The starting design is a nanobody set against a bacterial carboxymuconolactone decarboxylase-like domain-containing protein. Its CDR3 loop lies across the target's helices, with CDR1, CDR2 and part of the framework alongside.

The target sequence: MKKKSGLPFSYNRFQEEFPEIEKQYDQLARKCHASGPLNEKTRRLIKLGMAIGSNSEGAIKSHTRRALALGITPKEIRHAVLLGLTTIGFPKMVAALNWAHEALEEGPIKHQRGD

The starting nanobody: QVQLVESGGGLVQAGGSLRLSCAVSGRTFSTYIVGWFRQAPGKEREFVAGIAVKGGSTYVADSAKGRFTISRDNAKNSVYLQMDSLKPEDTALYYCAAVKYDLRDDSDDGSDGYYWGQGTQVTVSS

Computed backbone of the complex, before any changes:
Amino acid sequence: MKKKSGLPFSYNRFQEEFPEIEKQYDQLARKCHASGPLNEKTRRLIKLGMAIGSNSEGAIKSHTRRALALGITPKEIRHAVLLGLTTIGFPKMVAALNWAHEALEEGPIKHQRGD
Amino acid sequence: QVQLVESGGGLVQAGGSLRLSCAVSGRTFSTYIVGWFRQAPGKEREFVAGIAVKGGSTYVADSAKGRFTISRDNAKNSVYLQMDSLKPEDTALYYCAAVKYDLRDDSDDGSDGYYWGQGTQVTVSS
């Protein structure tokens, strides 16, 4: 239950404050995905690798979730993180691994918090 | 915000068929990737099939290739998993899950995790 969601929803705030810029940003991202021959699984692993390299918690979690929904396996995701060891170093690689692992352990429900 | 409800599970003989449904409520159903996962007792959860937003591309795990087909019906906000030629090893609790496709390319808070259904049991008897 603790969830800490102490971090702000920065993408939602971006969208609320700059809706026309967000719209163009989304269109550019879609075009980047569509403008070459790589298939979607390959692109998702590359985007995950870029997120690992930038060491961004949110991006690593988001790209891990999207990869899983398209059939990329937990072993492939952990391997992508491990490849960062010789590029971003051990402390940053372990941080990325912990964030990817948090996303890998998300599961069906918590019985509502309701509460 | 997004809720998923699975249905269509049940008991079926080997060689039979079932069709699972995942009804997705909430805004902009068409912008979600929807995947089916399953978990048998004592095993890790595994991907079964997924369907992307644009172009309707589908992905099916090797263990189900040629036997299972995933499809979506945007008018009914639903995703279907047609399971044919069922085998006892397909016995599992089947879940659907949704994740937003392109609007979360960069997120730094993780609060936008998967939306998961409660699961529907599929049991294939020999």
């Amino acid at each position: 239950m603790k969830k800490k969601s102490g971090l702000p929803f920065s993408y939602n705030r971006f969208q609320e404050e700059f809706p026309e810029i967000e719209k163009q940003y989304d269109q550019l991202a879609r075009k980047c995905h569509a403008s070459g021959p790589l298939n979607e699984k390959t692109r998702r692993l590359i985007k995950l690798g870029m997120a690992i390299g930038s060491n961004s918690e949110g991006a690593i979690k988001s790209h891990t979730r999207r990869a899983l929904a398209l059939g990329i396996t937990p072993k492939e995701i952990r391997h992508a993180v491990l490849l960062g060891l010789t590029t971003i170093g051990f402390p940053k690689m372990v941080a990325a691994l912990n964030w990817a692992h948090e996303a890998l352990e998300e599961g069906p429900i918590k019985h509502q918090r309701g509460d | 915000q997004v809720q998923l409800v699975e249905s269509g599970g049940g008991l079926v003989q080997a060689g039979g068929s079932l069709r699972l449904s995942c009804a997705v409520s909430g805004r902009t159903f068409s912008t979600y990737i929807v995947g089916w996962f399953r978990q048998a007792p004592g095993k890790e959860r595994e991907f079964v099939a997924g369907i992307a937003v644009k172009g309707g591309s589908t992905y099916v795990a090797d263990s189900a290739k040629g036997r299972f087909t995933i499809s979506r019906d945007n008018a009914k906000n639903s995703v279907y998993l047609q399971m044919d030629s069922l085998k006892p090893e397909d016995t599992a609790l089947y879940y659907c899950a949704a994740v937003k496709y392109d609007l979360r390319d960069d997120s730094d808070d993780g609060s936008d995790g998967y939306y998961w259904g409660q699961g529907t049991q599929v049991t294939v008897s020999s």

Numbering runs sequentially along each chain, not by an antibody scheme. The nanobody's Ile33, Phe37 and Phe47 cover the target's Leu68 to Gly71, while CDR3 reaches the target's Glu40, Arg44, Lys47, Arg65 and Arg66. All structures and binding outcomes here are computed predictions, not measurements. Each step makes replacements in the template, the best nanobody so far, and is judged against it.

How do tyrosine in place of Val99 and serine in place of Asp112, both in CDR3, change predicted binding? They erode it. Val99 rests against the target's Arg65 and Arg66, while Asp112 only grazes Ser62 and Arg65. The variant has no reliable pose. A bulky ring may crowd the arginines, but either replacement could be responsible.

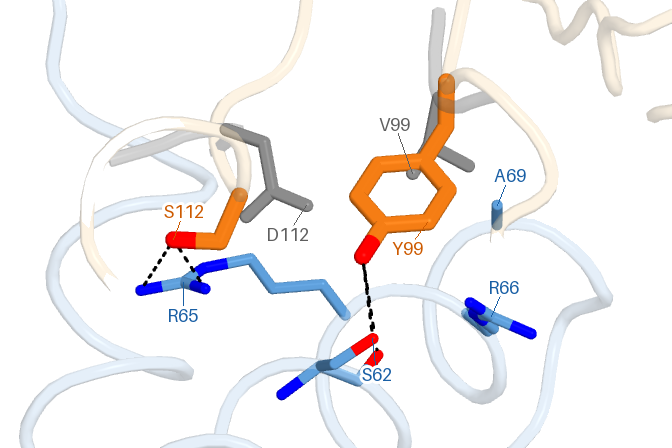
Tyrosine in place of Val99 and serine in place of Asp112 near Ser62, Arg65 and Arg66, with old side chains gray, new ones orange and target residues blue. In every panel, a dashed line is a polar contact in that particular model; only those that persist from model to model count as bonds in the text.

Is predicted binding preserved, improved or reduced with isoleucine in place of Val99? It is preserved. Isoleucine, similarly branched and nonpolar, meets the same target arginines. The pose shifts, taking the nanobody's Ile33 off Leu70 and its Tyr59 off Lys41. Valine stays.

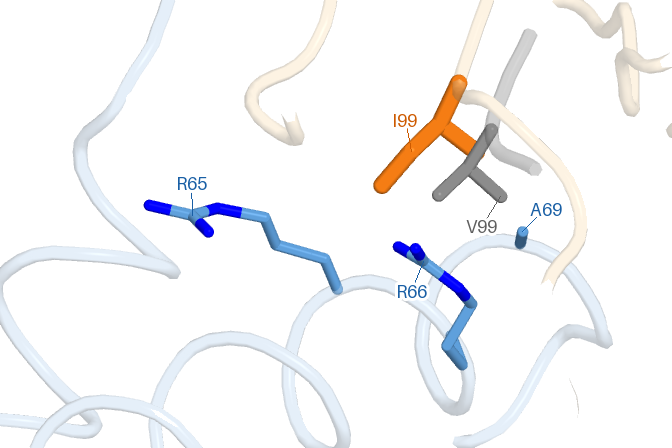
Isoleucine in place of Val99, beside the target's Arg65, Arg66 and Ala69.

Do valine in place of Ile33 in CDR1 and glutamate in place of Asp109 in CDR3 give a firmer predicted hold? No, a weaker one. In the template, Ile33 covers the target's Ala69 and Leu70, and Asp109 leans on Pro8. One side chain shortens and the other lengthens, and with no dependable pose their effects cannot be separated.

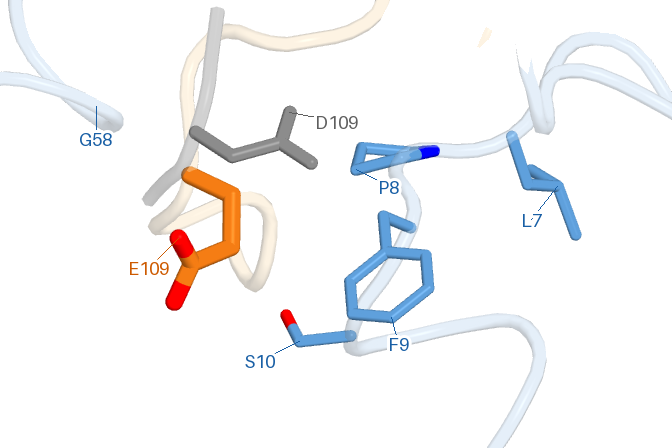
Glutamate in place of Asp109, near the target's Leu7, Pro8 and Phe9.

What does aspartate in place of Leu103 in CDR3 do to predicted binding? It boosts it. Leucine has no lasting target contact, whereas aspartate forms salt bridges with the target's Arg44 and Lys47 and both touches and hydrogen-bonds to His33. An acid appears to suit this basic patch, and the variant becomes the template.

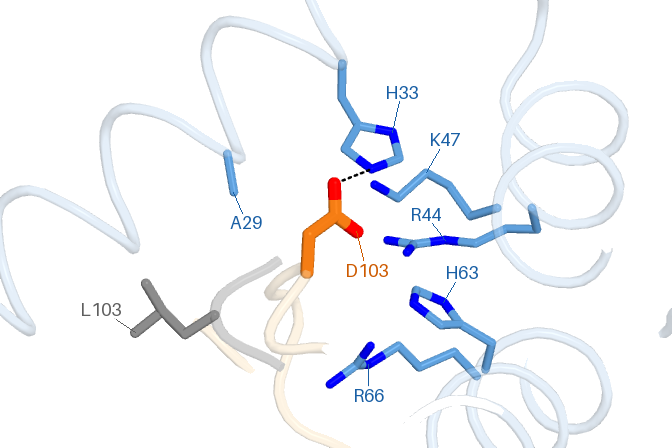
Aspartate in place of Leu103 near the target's His33, Arg44 and Lys47, with the old binder laid onto the new pose.

With isoleucine in place of Ala52 in CDR2, is modelled binding preserved, improved or reduced? It is improved. Alanine scarcely reaches the target's Glu40 and Leu70, while isoleucine settles against both, probably filling spare room. The nanobody's Tyr59 also gains packing with Glu40, although its Lys54 nears the like-charged Arg30 and its Arg45 loses a hydrogen bond to the Leu104 backbone. Ile52 joins the template.

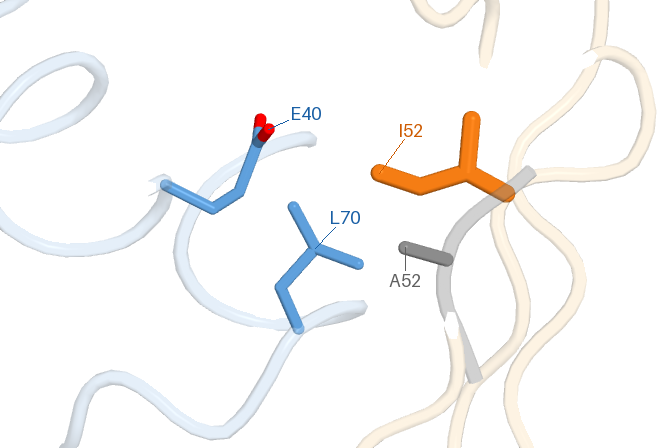
Isoleucine in place of Ala52, beside the target's Glu40 and Leu70.

Is the target expected to be held more firmly with histidine in place of Asp106 in CDR3? No, about as firmly. In the current template, aspartate makes a salt bridge with the target's Arg66; histidine merely brushes Pro8, Tyr11 and the stretch around Gly58. That bridge seems dispensable, but the template is unchanged.

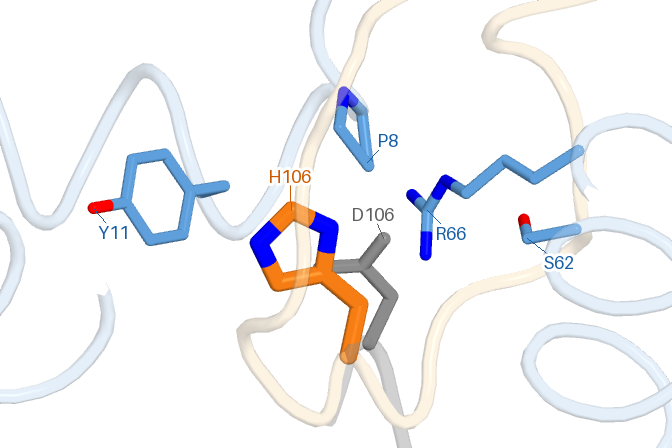
Histidine in place of Asp106, with the target's Pro8, Tyr11, Ser62 and Arg66.

How does leucine in place of Tyr114 in CDR3 alter predicted binding? It leaves it much as it is. Tyrosine lies against the target's Arg65 and Leu68 and hydrogen-bonds to the backbone of Arg65 and Ala69. Leucine, in a shifted pose, keeps only the Arg65 packing, which suggests the hydrogen bonds add little. Tyrosine remains.

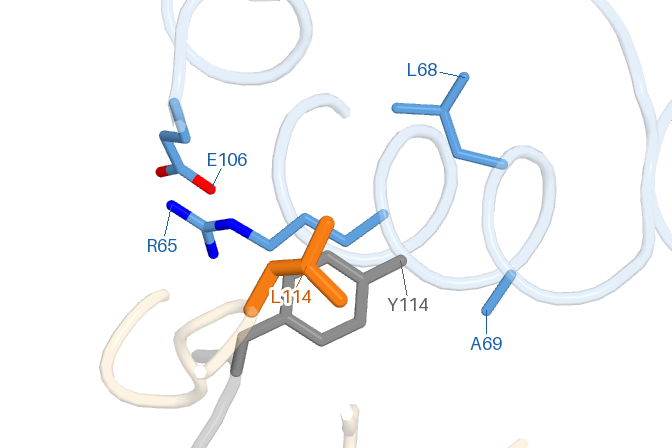
Leucine in place of Tyr114, near the target's Arg65, Leu68 and Ala69.

Does isoleucine in place of Gly50 in CDR2 preserve, improve or reduce computed binding? It reduces it greatly. Glycine sits just within reach of the target's Ala69, and the variant finds no convincing pose. There may be no room for a branched side chain, or the nanobody's own fold may need glycine here.

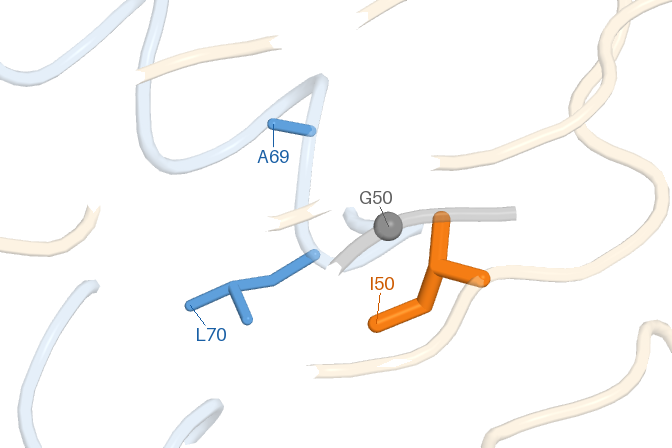
Isoleucine in place of Gly50, by the target's Ala69 and Leu70.

Does glutamate in place of Asp112 tighten the predicted hold? No, it stays about the same. Aspartate skims the target's Asn12, Ser62 and Arg65, while the longer glutamate touches and hydrogen-bonds to Asn12. The nanobody's Arg45 also gains a hydrogen bond to the Pro108 backbone. Such bonds may do little more than replace those to water, and the template stands.

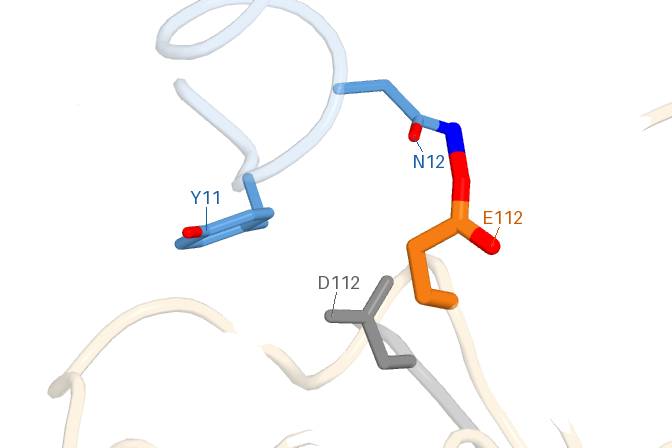
Glutamate in place of Asp112, near the target's Tyr11 and Asn12.

What happens to predicted binding with asparagine in place of Ile33 and phenylalanine in place of Tyr114? It weakens. Ile33 nestles against the target's Arg66, Ala69 and Leu70, but polar asparagine hardly meets even Leu70. Phenylalanine keeps tyrosine's packing without its hydrogen bonds, and the nanobody's Tyr59 picks up Lys41. Since leucine at 114 sheds those bonds harmlessly, position 33 is the likelier cause, though it is not tested alone.

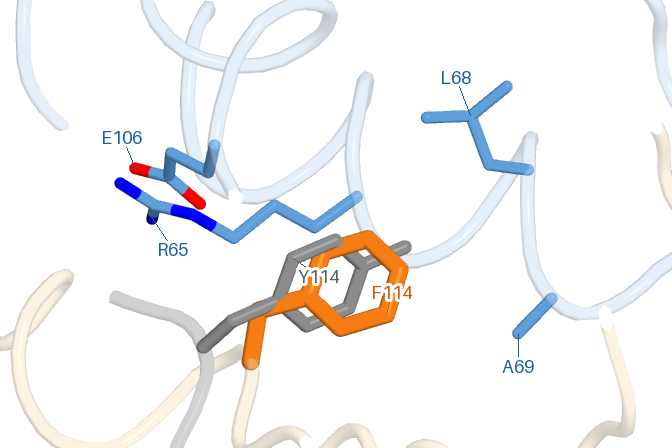
Phenylalanine in place of Tyr114, near the target's Arg65, Leu68 and Ala69.

Is modelled binding preserved, improved or reduced by asparagine in place of Arg104 in CDR3? It is sharply reduced. Arginine lies along the target's Tyr11 and Tyr25, hydrogen-bonds to Tyr11 and forms a salt bridge with Glu22. Short, neutral asparagine yields no trustworthy pose, plausibly because it lacks both the reach and the charge.

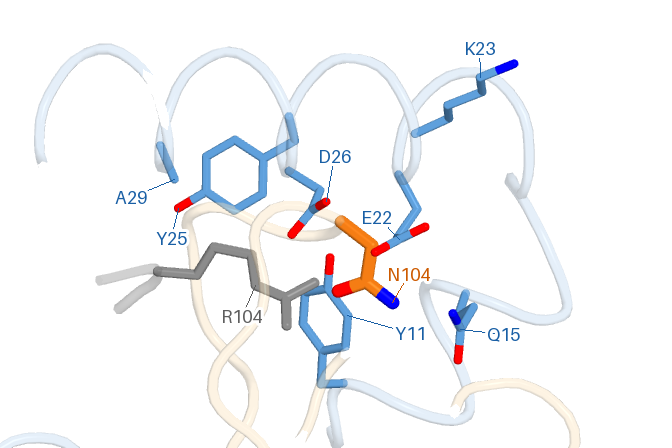
Asparagine in place of Arg104 near the target's Tyr11, Glu22 and Tyr25, with the variant laid onto the earlier pose.

Is the predicted grip firmer with isoleucine in place of Tyr115 in CDR3? No, it is less firm. Neither residue keeps steady contact with the target. The pose shifts and the nanobody's Asp102 moves away from the like-charged Asp26, so the contacts do not explain the loss.

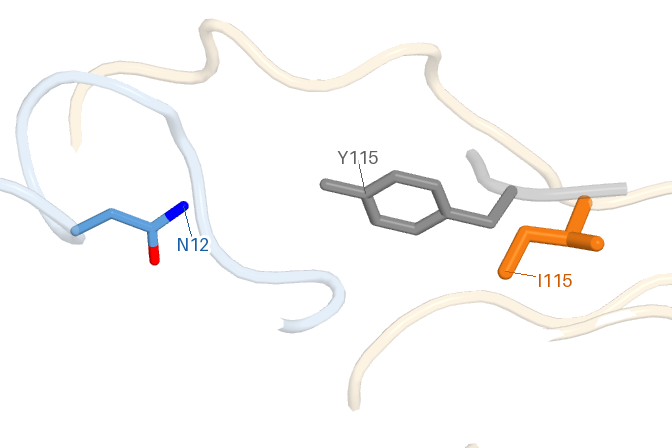
Isoleucine in place of Tyr115, shown with the target's Asn12.

How does tyrosine in place of Arg104 affect computed binding? It erodes it. Tyrosine keeps arginine's contacts with the target's Tyr11 and Tyr25 and adds packing against Asp26, but loses the Glu22 salt bridge. As the pose shifts, the nanobody's Tyr101 trades a hydrogen bond to His33 for one to Arg44. The loss is smaller than with asparagine, suggesting that bulk helps but cannot substitute for charge.

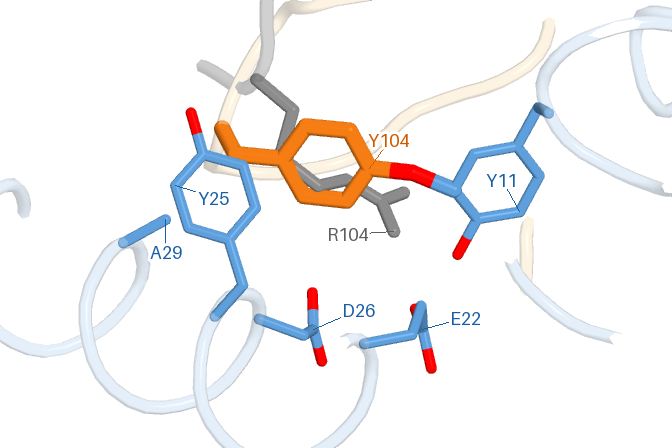
Tyrosine in place of Arg104, among the target's Tyr11, Glu22, Tyr25 and Asp26.

Do aspartate in place of Tyr101 and asparagine in place of Gly113, both in CDR3, preserve, improve or reduce predicted binding? They improve it. Tyrosine's packing and hydrogen bonds with the target's His33, Glu40 and Arg44 give way to a salt bridge with Arg44. Gly113 grazes Arg65, while asparagine has no persistent contact. The pose shifts, parting the nanobody's Asp102 from the like-charged Asp26. Better charge matching may explain the gain, but neither replacement is isolated. Both enter the template.

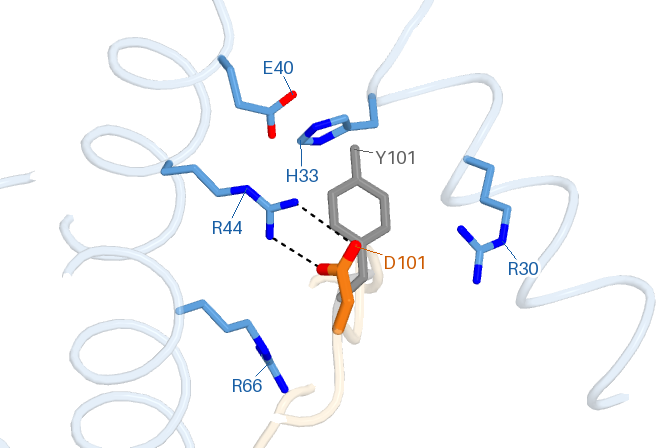
Aspartate in place of Tyr101, near the target's His33, Glu40 and Arg44.

Do leucine in place of Arg104 and glutamine in place of Asp108 in CDR3 hold the target more firmly in the prediction? No, far less firmly. Arg104 now pairs with the target's Glu22 and Asp26 and lies against Tyr11, Tyr25 and Ala29, while Asp108 only brushes Gly58. No credible pose emerges. Losing arginine fits the earlier steps, though glutamine may contribute.

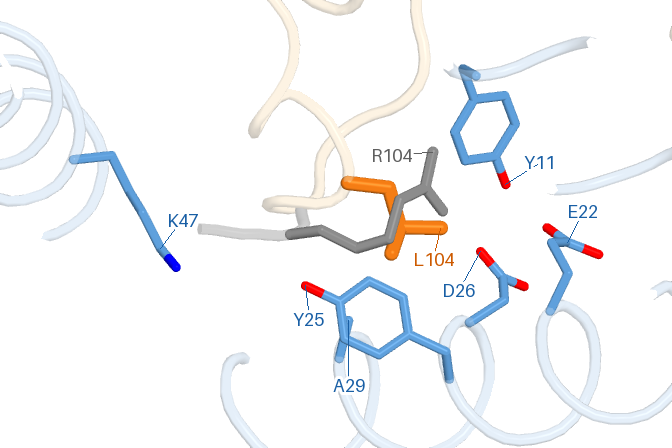
Leucine in place of Arg104, near the target's Tyr11, Glu22, Tyr25 and Asp26.

How does lysine in place of Tyr114 change expected binding? It leaves it about level. Tyrosine in this template rests on the target's Arg65 and Glu106. Lysine keeps both contacts in a shifted pose and adds a salt bridge with Glu106, perhaps offset by the nearby positive Arg65. The template keeps tyrosine.

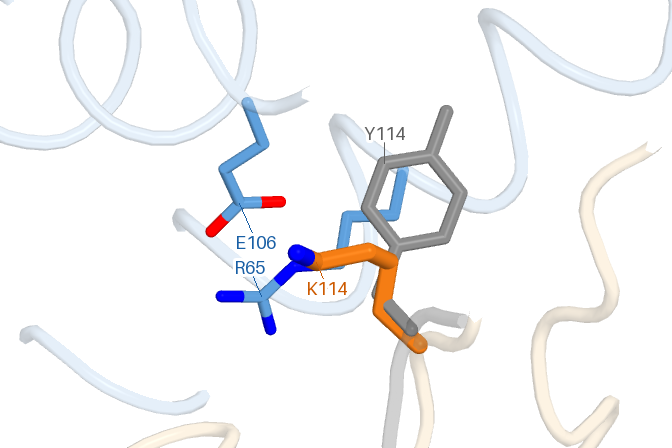
Lysine in place of Tyr114, beside the target's Arg65 and Glu106.

The best design overall carries Ile52, Asp101, Asp103 and Asn113. It is predicted to bind far better than the start, with moderate confidence in its interface.

Its sequence: QVQLVESGGGLVQAGGSLRLSCAVSGRTFSTYIVGWFRQAPGKEREFVAGIIVKGGSTYVADSAKGRFTISRDNAKNSVYLQMDSLKPEDTALYYCAAVKDDDRDDSDDGSDNYYWGQGTQVTVSS

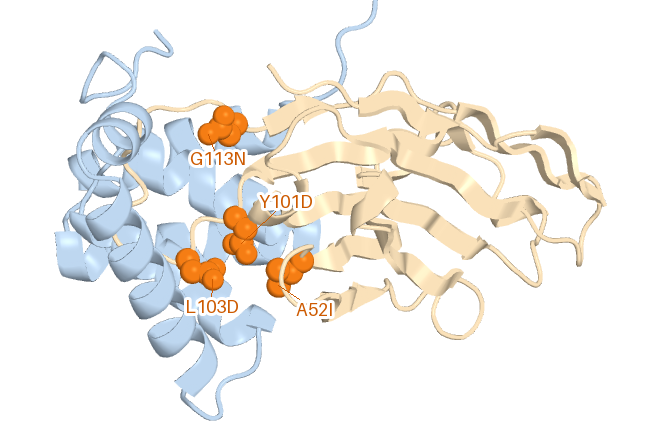
The final complex, with the target pale blue, the binder pale orange and side chains that differ from the start as orange spheres.

For this target, the predictions favor a CDR3 that matches neighboring patches of opposite charge. Acids at nanobody positions 103 and 105, and probably 101, suit the target's Arg44 and Lys47. Position 104 favors arginine, long enough to lie along the target's Tyr11 and Tyr25 and pair with Glu22 and Asp26.

Around the target's Leu68 to Leu70, they favor nonpolar cover from the nanobody's Ile52, Phe37, Phe47 and probably Ile33, with valine or isoleucine at 99 against the target's Arg65 and Arg66. Positions 106, 112 and 114 tolerate the single replacements tried, without gaining from them. The predictions argue against bulk at Gly50, a neutral residue at 104, and isoleucine at 115, where tyrosine fares better despite having no steady target contact.